Scientist: The target is a MaoC family dehydratase N-terminal domain-containing protein from Actinomycetes.

Target sequence: MTEATHLTPPSFEFPIELGAVRAFVQAMESGNPAFAGAAPVVPPTFLVTSHRWSTKENRIDHGIPRARLLHGGQEFRFHGEPPRVGHTLTAREQLTERYQKQGRRGGTMEFVTVTTEFHDQSGRLVAEMSATYIGTAPKEEHA

Starting minibinder sequence: SNPSGTNTARIEILEDSIDSDELIIEVFANGVLIREIIIPVSGDATFEEKADIFEDVIAFTDYVFN

A model of the two together, with the target as the first chain:
């Protein structure tokens, strides 16, 4: 039996605020009119800003030091109607995958996927985001 | 577009580019490659520096599910 640090951290609230969406859209430098106006479409990648509403207690601790950690993948999944400005979602992180591969430098690469689920106030799973982190060891261990 | 089902955006670093002088970042909409972004980096760039670049790409990628 493995007692990994896979306890699910407590959830946090993620209010989708008009000003935050507009600032994110401005940083995107997109000319798409769907993102403009009084009721802009929320960009799918906006979900990453939810981290600003979290504390360390809400975050998975995967244990890979920052210096050896590559953010190598990001996925966003939207189920049915997307979230809108004015909605408040409940966000919860969980570790959904951990595995290793041989690296090109002869060491082991460690892959960790952290998934955040976003539920609306009725409890519907509205969206998910999954971040894949890659850690490497400098070389193989010798006796 | 998939209005009644699940829409998926995926952005990833091409694994073969991780140790090269270019980061190759691929962007998928509903499993279909829609964009490839090639960013020159120092061969000595750290994982942290490459992660910072990737996180900027994530934040600034323009997706619309039509």
């Amino acid at each position: 039996m493995t007692e990994a640090t896979h306890l699910t951290p407590p959830s946090f609230e993620f209010p989708i605020e008009l000003g935050a969406v507009r600032a994110f859209v401005q940083a995107m430098e997109s000319g798409n009119p769907a993102f403009a106006g009084a009721a802009p479409v929320v960009p799918p990648t906006f979900l990453v800003t939810s981290h600003r509403w979290s504390t360390k207690e809400n975050r998975i601790d995967h244990g890979i030091p920052r210096a050896r950690l590559l953010h190598g993948g990001q996925e966003f999944r939207f189920h049915g109607e997307p979230p809108r400005v004015g909605h408040t979602l409940t966000a919860r992180e969980q570790l959904t995958e951990r595995y290793q591969k041989q690296g090109r430098r002869g060491g082991t690469m460690e892959f960790v996927t952290v998934t955040t689920e976003f539920h609306d106030q009725s409890g519907r799973l509205v969206a998910e985001m999954s971040a894949t982190y890659i850690g490497t060891a400098p070389k193989e261990e010798h006796a | 577009s998939n209005p009644s089902g699940t829409n998926t955006a995926r952005i990833e670093i091409l694994e073969d580019s991780i140790d090269s002088d270019e980061l190759i970042i691929e962007v998928f909409a509903n499993g279909v490659l829609i964009r490839e972004i090639i960013i020159p980096v120092s061969g000595d760039a750290t994982f942290e520096e490459k992660a910072d670049i990737f996180e900027d790409v994530i934040a600034f990628t323009d997706y619309v599910f039509n």

Colleague: Every structure and binding effect we discuss is a computed prediction, not a measurement.

Scientist: What does F54T, in the binder's helix, do?

Colleague: It scores far below the starting design, which remains the incumbent. The phenylalanine lies across target H71, G72 and G73, whereas threonine touches only target L70. Binder E48 also loses its salt bridge to target R66. Glycines have no side chains and leave the backbone open to be covered, and threonine is probably too short to do that.

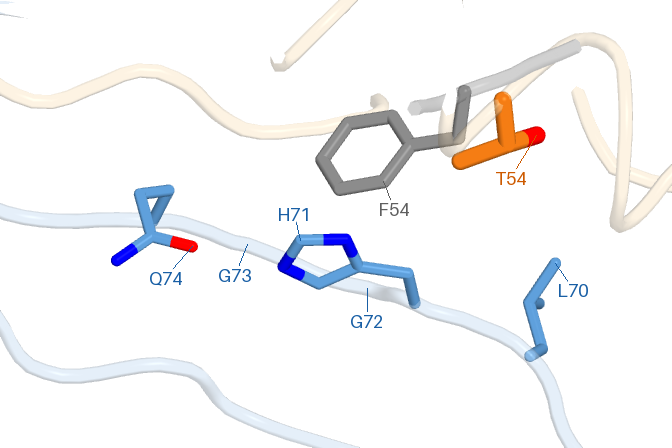
F54T beside target L70 through Q74, with the old side chain gray, the new one orange and target residues blue. Dashes in these pictures mark polar contacts in a single prediction; some don't hold up in repeat predictions, and the text doesn't count them.

Scientist: How about F47P together with I58V, both in the helix?

Colleague: That design scores above the start and becomes the incumbent. Proline keeps the phenylalanine's contacts with target R68 and L70 but gives up L69, while valine sits against target Q74 and F76 just as isoleucine does. Binder F54 now also reaches target Q74. Proline can suit the beginning of a helix, which may help here, but neither mutation can be credited separately.

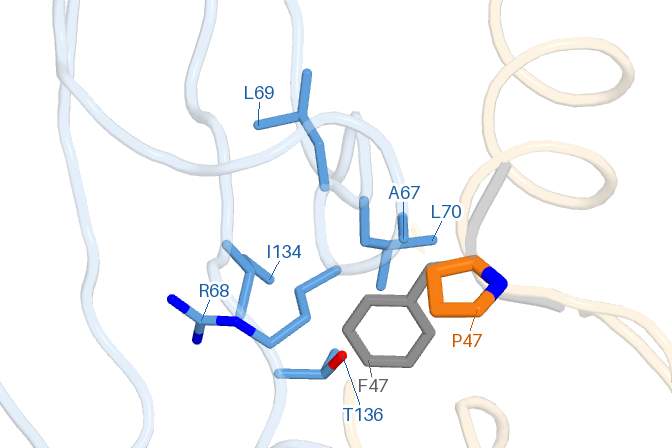
F47P near target R68, L69, L70 and T136.

Scientist: With those in place, what comes of A51S, a turn along from binder P47?

Colleague: It scores above the incumbent and is carried forward. Alanine rests against target L70 and H71, while serine forms hydrogen bonds to the backbone of target L69 and H71. The likely benefit is that a small hydroxyl satisfies polar groups on the target strand while adding very little bulk.

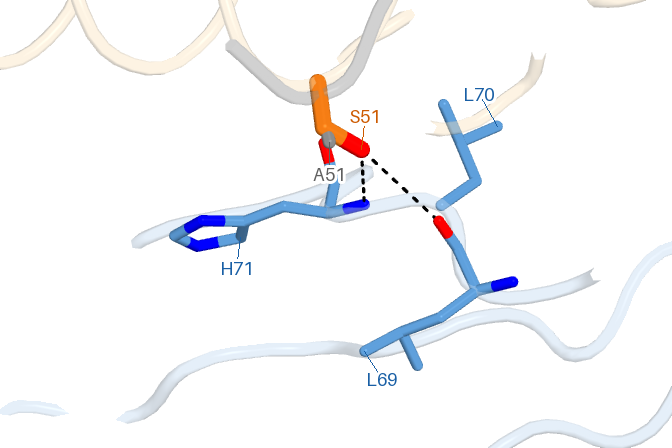
A51S beside target L69, L70 and H71.

Scientist: And E55D, another turn along the helix?

Colleague: The design scores about level with the incumbent, so glutamate stays. Aspartate still hydrogen bonds to target H71, though it no longer packs against it, and binder Y63 picks up a contact with target T45. The hydrogen bond may matter more than the length of the side chain offering it.

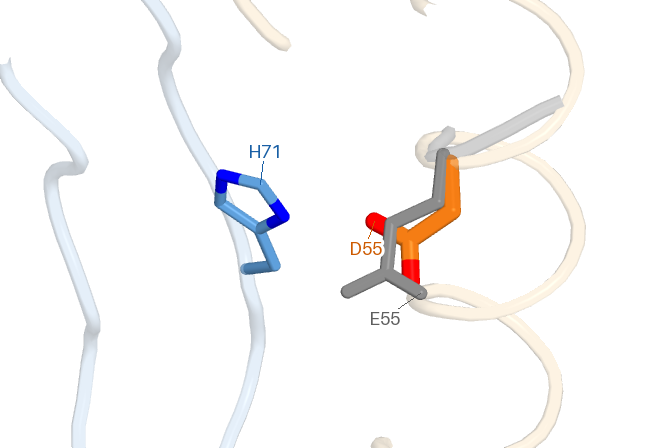
E55D next to target H71.

Scientist: What about P3D, in the binder's opening loop, combined with P47A?

Colleague: The pair roughly ties with the incumbent, and neither is kept. Binder P3 only grazes target G80, and aspartate there finds no lasting partner. At binder position 47, alanine holds on to target R68 and L70 but lacks the contact with T136 that proline has in the incumbent. Both losses appear peripheral.

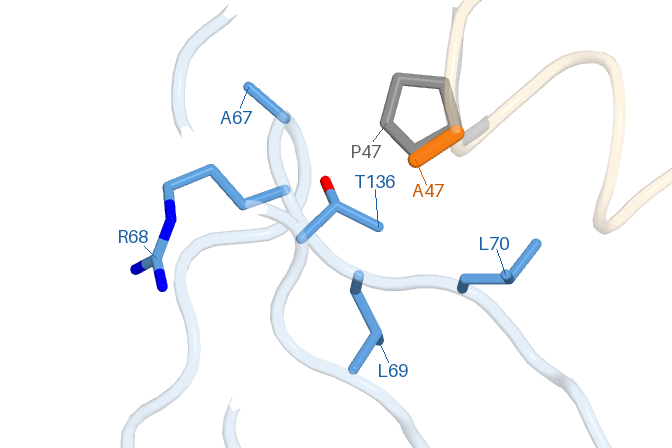
P47A near target R68, L70 and T136.

Scientist: How does E12V fare, in the binder's first strand?

Colleague: It scores much the same and is set aside. Either residue merely brushes target G72 and G73, although neighbouring binder I11 gains a contact with target F76. Valine generally suits strands, but this side chain seems to have too little to do with the target for the swap to register.

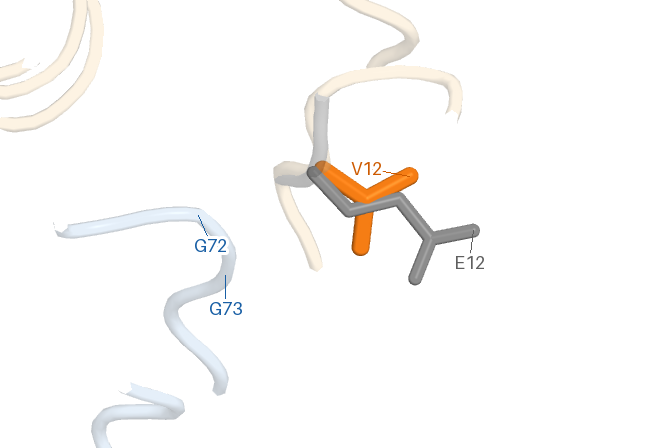
E12V near target G72 and G73.

Scientist: What happens with D16E, in the loop after that strand?

Colleague: There is no real change in its standing, so the incumbent keeps aspartate. Binder D16 forms a salt bridge with target R104, while the longer glutamate hardly meets that arginine. Losing the bridge without a penalty suggests it contributes little, as is common for charge pairs between loops exposed to water.

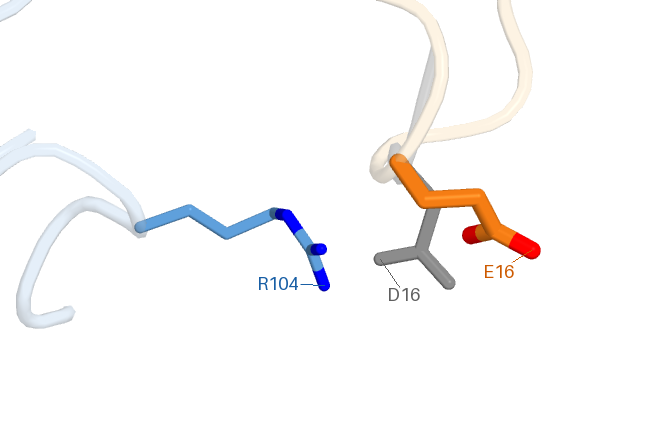
D16E beside target R104.

Scientist: And P47A by itself?

Colleague: It scores on a par with the incumbent, and proline stays. Alanine again contacts target R68 and L70 and lets go of T136. With the loop mutation out of the picture, this suggests that neither the proline ring nor that extra contact is essential.

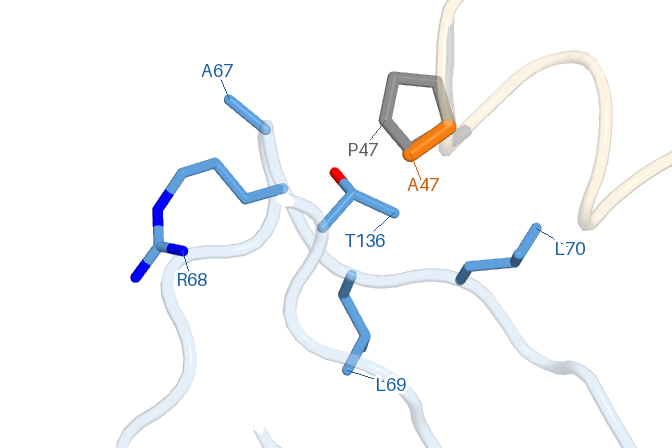
P47A with target R68, L69, L70 and T136.

Scientist: What does F54L do in the middle of the helix?

Colleague: Leucine comes out about even with phenylalanine and is not adopted. It still covers target H71, G72 and G73, though it falls short of Q74. Elsewhere, binder I13 stops packing against target G72, and binder V58 gains a backbone hydrogen bond to target T45. An aromatic ring appears unnecessary, provided a nonpolar side chain extends over the glycines, which threonine fails to do.

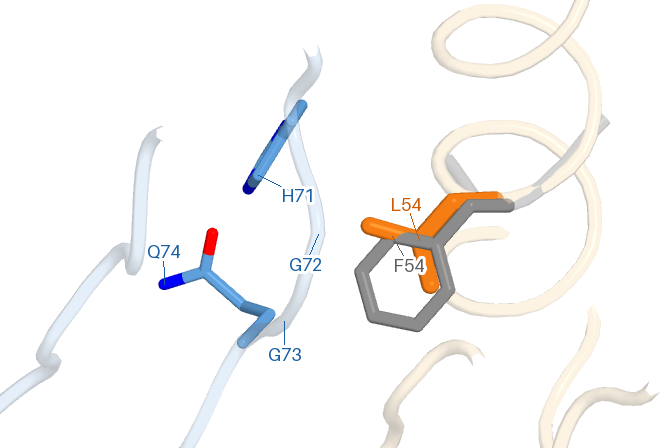
F54L against target H71, G72, G73 and Q74.

Scientist: How about T6S, where the binder's first strand begins?

Colleague: That design scores neither above nor below the incumbent to any clear degree, so threonine remains. It lies against target R77 and H79 and hydrogen bonds to H79, whereas serine only skims target F78 and H79. The contacts don't explain why that loss is tolerated.

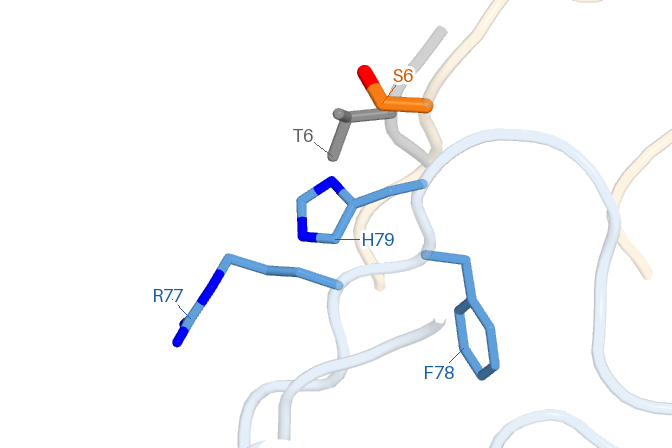
T6S near target R77, F78 and H79.

Scientist: And A9S, further along that strand?

Colleague: It scores about the same, and alanine is retained. The backbone hydrogen bond to target F76 survives, but serine lacks alanine's packing against that residue. Binder T8 meanwhile gains a contact with target E75. Strand pairing runs through the main chain, which probably lets it withstand this small side-chain change.

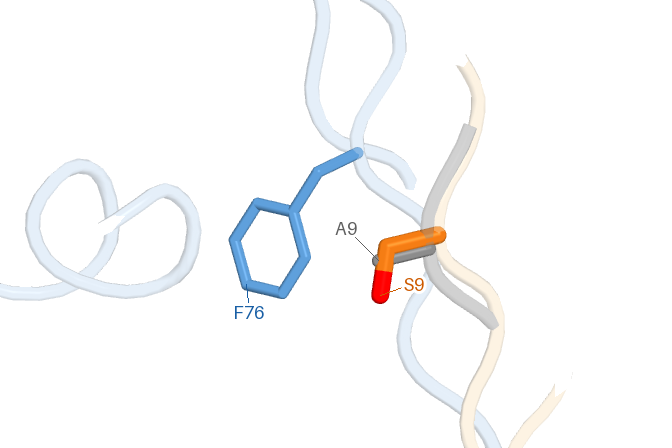
A9S beside target F76.

Scientist: What is the result of P47T and F54I together in the helix?

Colleague: The design scores far below the incumbent, and both are dropped. Threonine contacts target R68, L69 and L70 and hydrogen bonds to T136, which proline simply touches. Isoleucine meets target L70 and H71, abandoning the phenylalanine's contacts with G72, G73 and Q74. Binder I13 also parts from target L70, and binder F65 from target F78. The resemblance to F54T makes me suspect that branching close to the backbone suits position 54 poorly, but the paired mutations leave the blame uncertain.

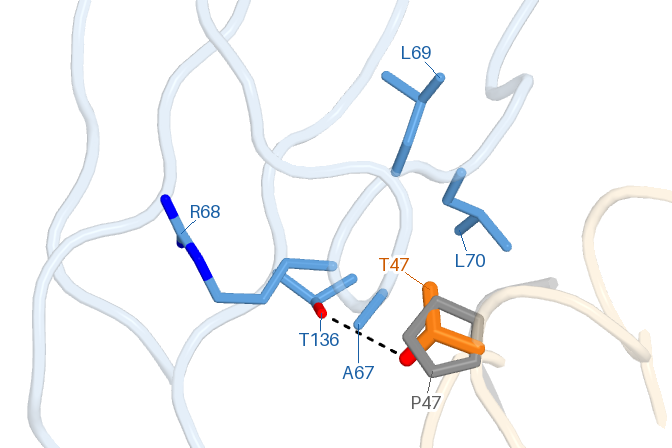
P47T among target R68, L69, L70 and T136.

Scientist: Where does the binder loop mutation D19A land?

Colleague: Roughly level with the incumbent, which is left as it is. Aspartate rests against target R105, and alanine scarcely reaches it. Despite the opposite charges, the original contact is not modelled as a salt bridge, and it seems to add little.

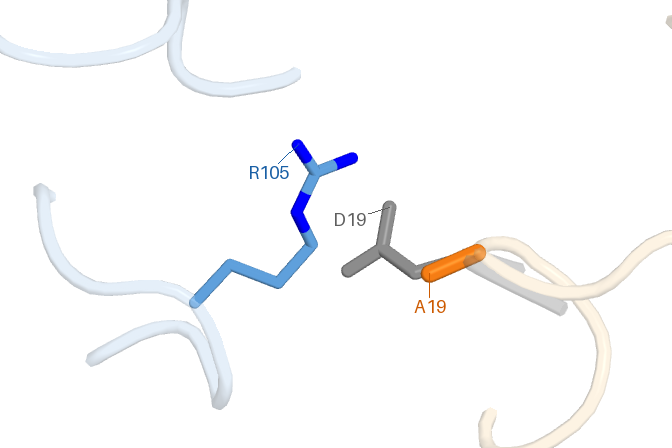
D19A near target R105.

Scientist: What about A59M, toward the end of the helix?

Colleague: It effectively ties, so alanine stays. Both side chains contact target F24, and methionine finds no additional partner. The salt bridge between binder D16 and target R104 also disappears. There seems to be room for a longer nonpolar residue here, but no evident reward for supplying one.

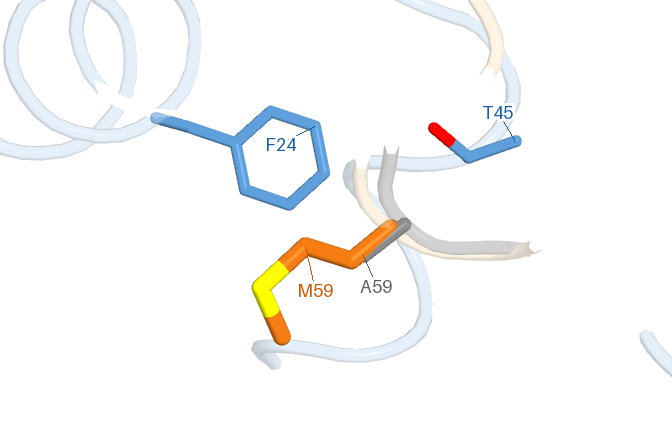
A59M with target F24 and T45.

Scientist: How does F54Y compare?

Colleague: It scores below the incumbent, and phenylalanine is kept. Tyrosine still covers target H71, G72 and G73, but trades packing against Q74 for a hydrogen bond to its backbone. Binder I13 loses contact with target L70, although binder I11 and D62 gain contacts. Perhaps accommodating the hydroxyl and stripping away its water costs more than the new bond returns. An added hydrogen bond does not guarantee better predicted binding.

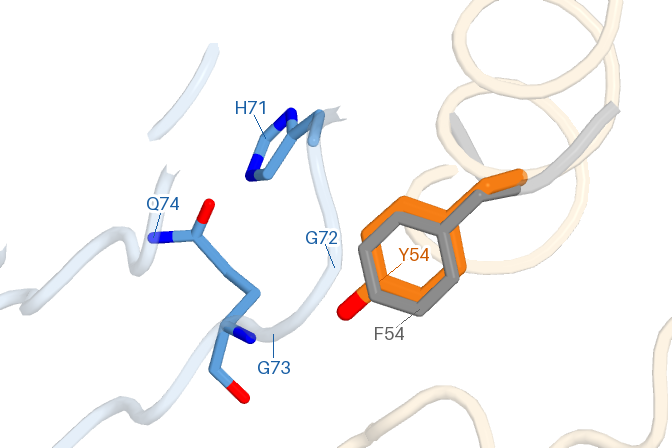
F54Y against target H71, G72, G73 and Q74.

Scientist: And P47L, back at the start of the helix?

Colleague: The two designs score about alike, so proline remains. Leucine keeps the contacts with target R68, L70 and T136 and adds L69. Since alanine, proline and leucine all fare similarly, covering more of this patch appears to bring little advantage.

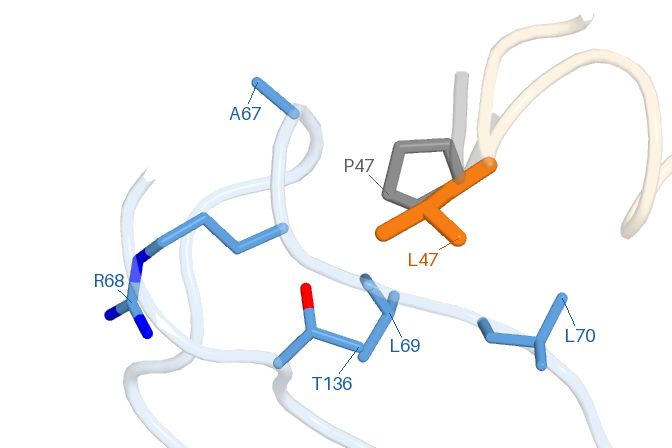
P47L beside target R68, L69, L70 and T136.

Scientist: What does A9L do in the binder's first strand?

Colleague: It scores above the incumbent and takes its place. Like alanine, leucine makes a backbone hydrogen bond with target F76 and packs against it. Around it, binder I11 gains contact with target F76, binder T8 with target E75 and binder D62 with target M28, while binder Y63 leaves target P44. Each of those gains also appears in designs that do not improve, so a plausible explanation is that the larger leucine fills the nonpolar space beside target F76 more completely than alanine or serine.

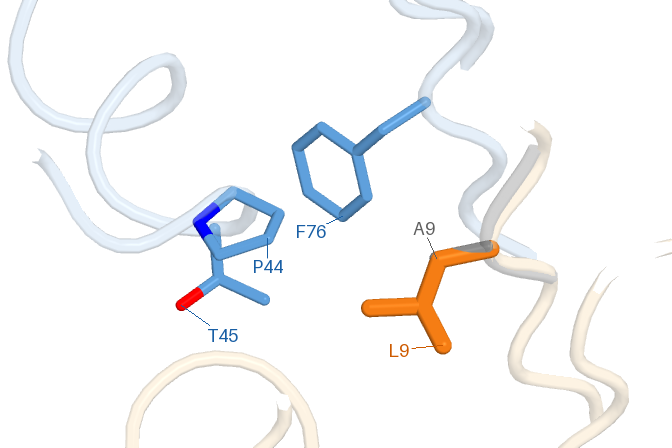
A9L near target P44, T45 and F76.

Scientist: Which design is best overall, then?

Colleague: The one carrying A9L, F47P, A51S and I58V. It scores far above the starting design, and its interface is predicted with confidence.

Its sequence is: SNPSGTNTLRIEILEDSIDSDELIIEVFANGVLIREIIIPVSGDATPEEKSDIFEDVVAFTDYVFN

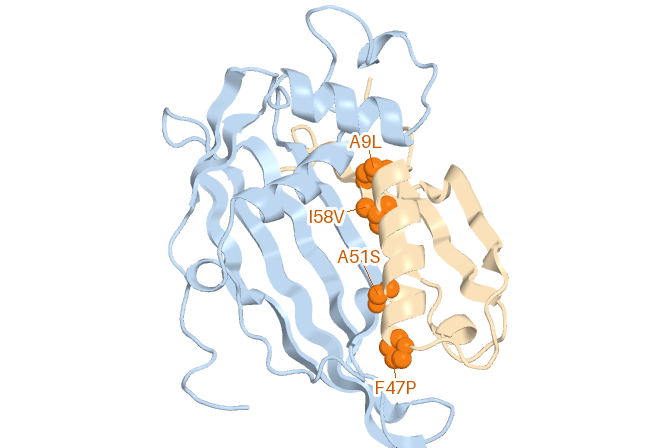
The whole final complex, with the target pale blue, the binder pale orange and side chains that differ from the start as orange spheres.

Scientist: So what does this target want from a binder?

Colleague: The predictions favor a strand and a helix that share the target segment from L69 to G80. Binder residues 5, 7, 9, 11 and 13 pair through their backbones with target G80, F78, F76, Q74 and G72. Along that strand, position 9 does better with the nonpolar bulk of leucine than with alanine or serine.

On the helix, they favor a small hydrogen-bonding residue at 51, with serine reaching the backbone of target H71, and phenylalanine or leucine at 54 to lie over target G72 and G73. Position 54 is the most sensitive one sampled. Avoid threonine and tyrosine there, and treat isoleucine as suspect. Proline at 47 and valine at 58 are favored as a pair, although alanine or leucine serves about as well at 47. Either glutamate or aspartate at 55 can hydrogen bond to target H71.

The mutations at binder positions 3, 6, 12, 16, 19 and 59 make little difference. Predicted binding appears to depend more on filling the space beside target F76, satisfying the target backbone near H71 and keeping a nonpolar cover over its neighbouring glycines.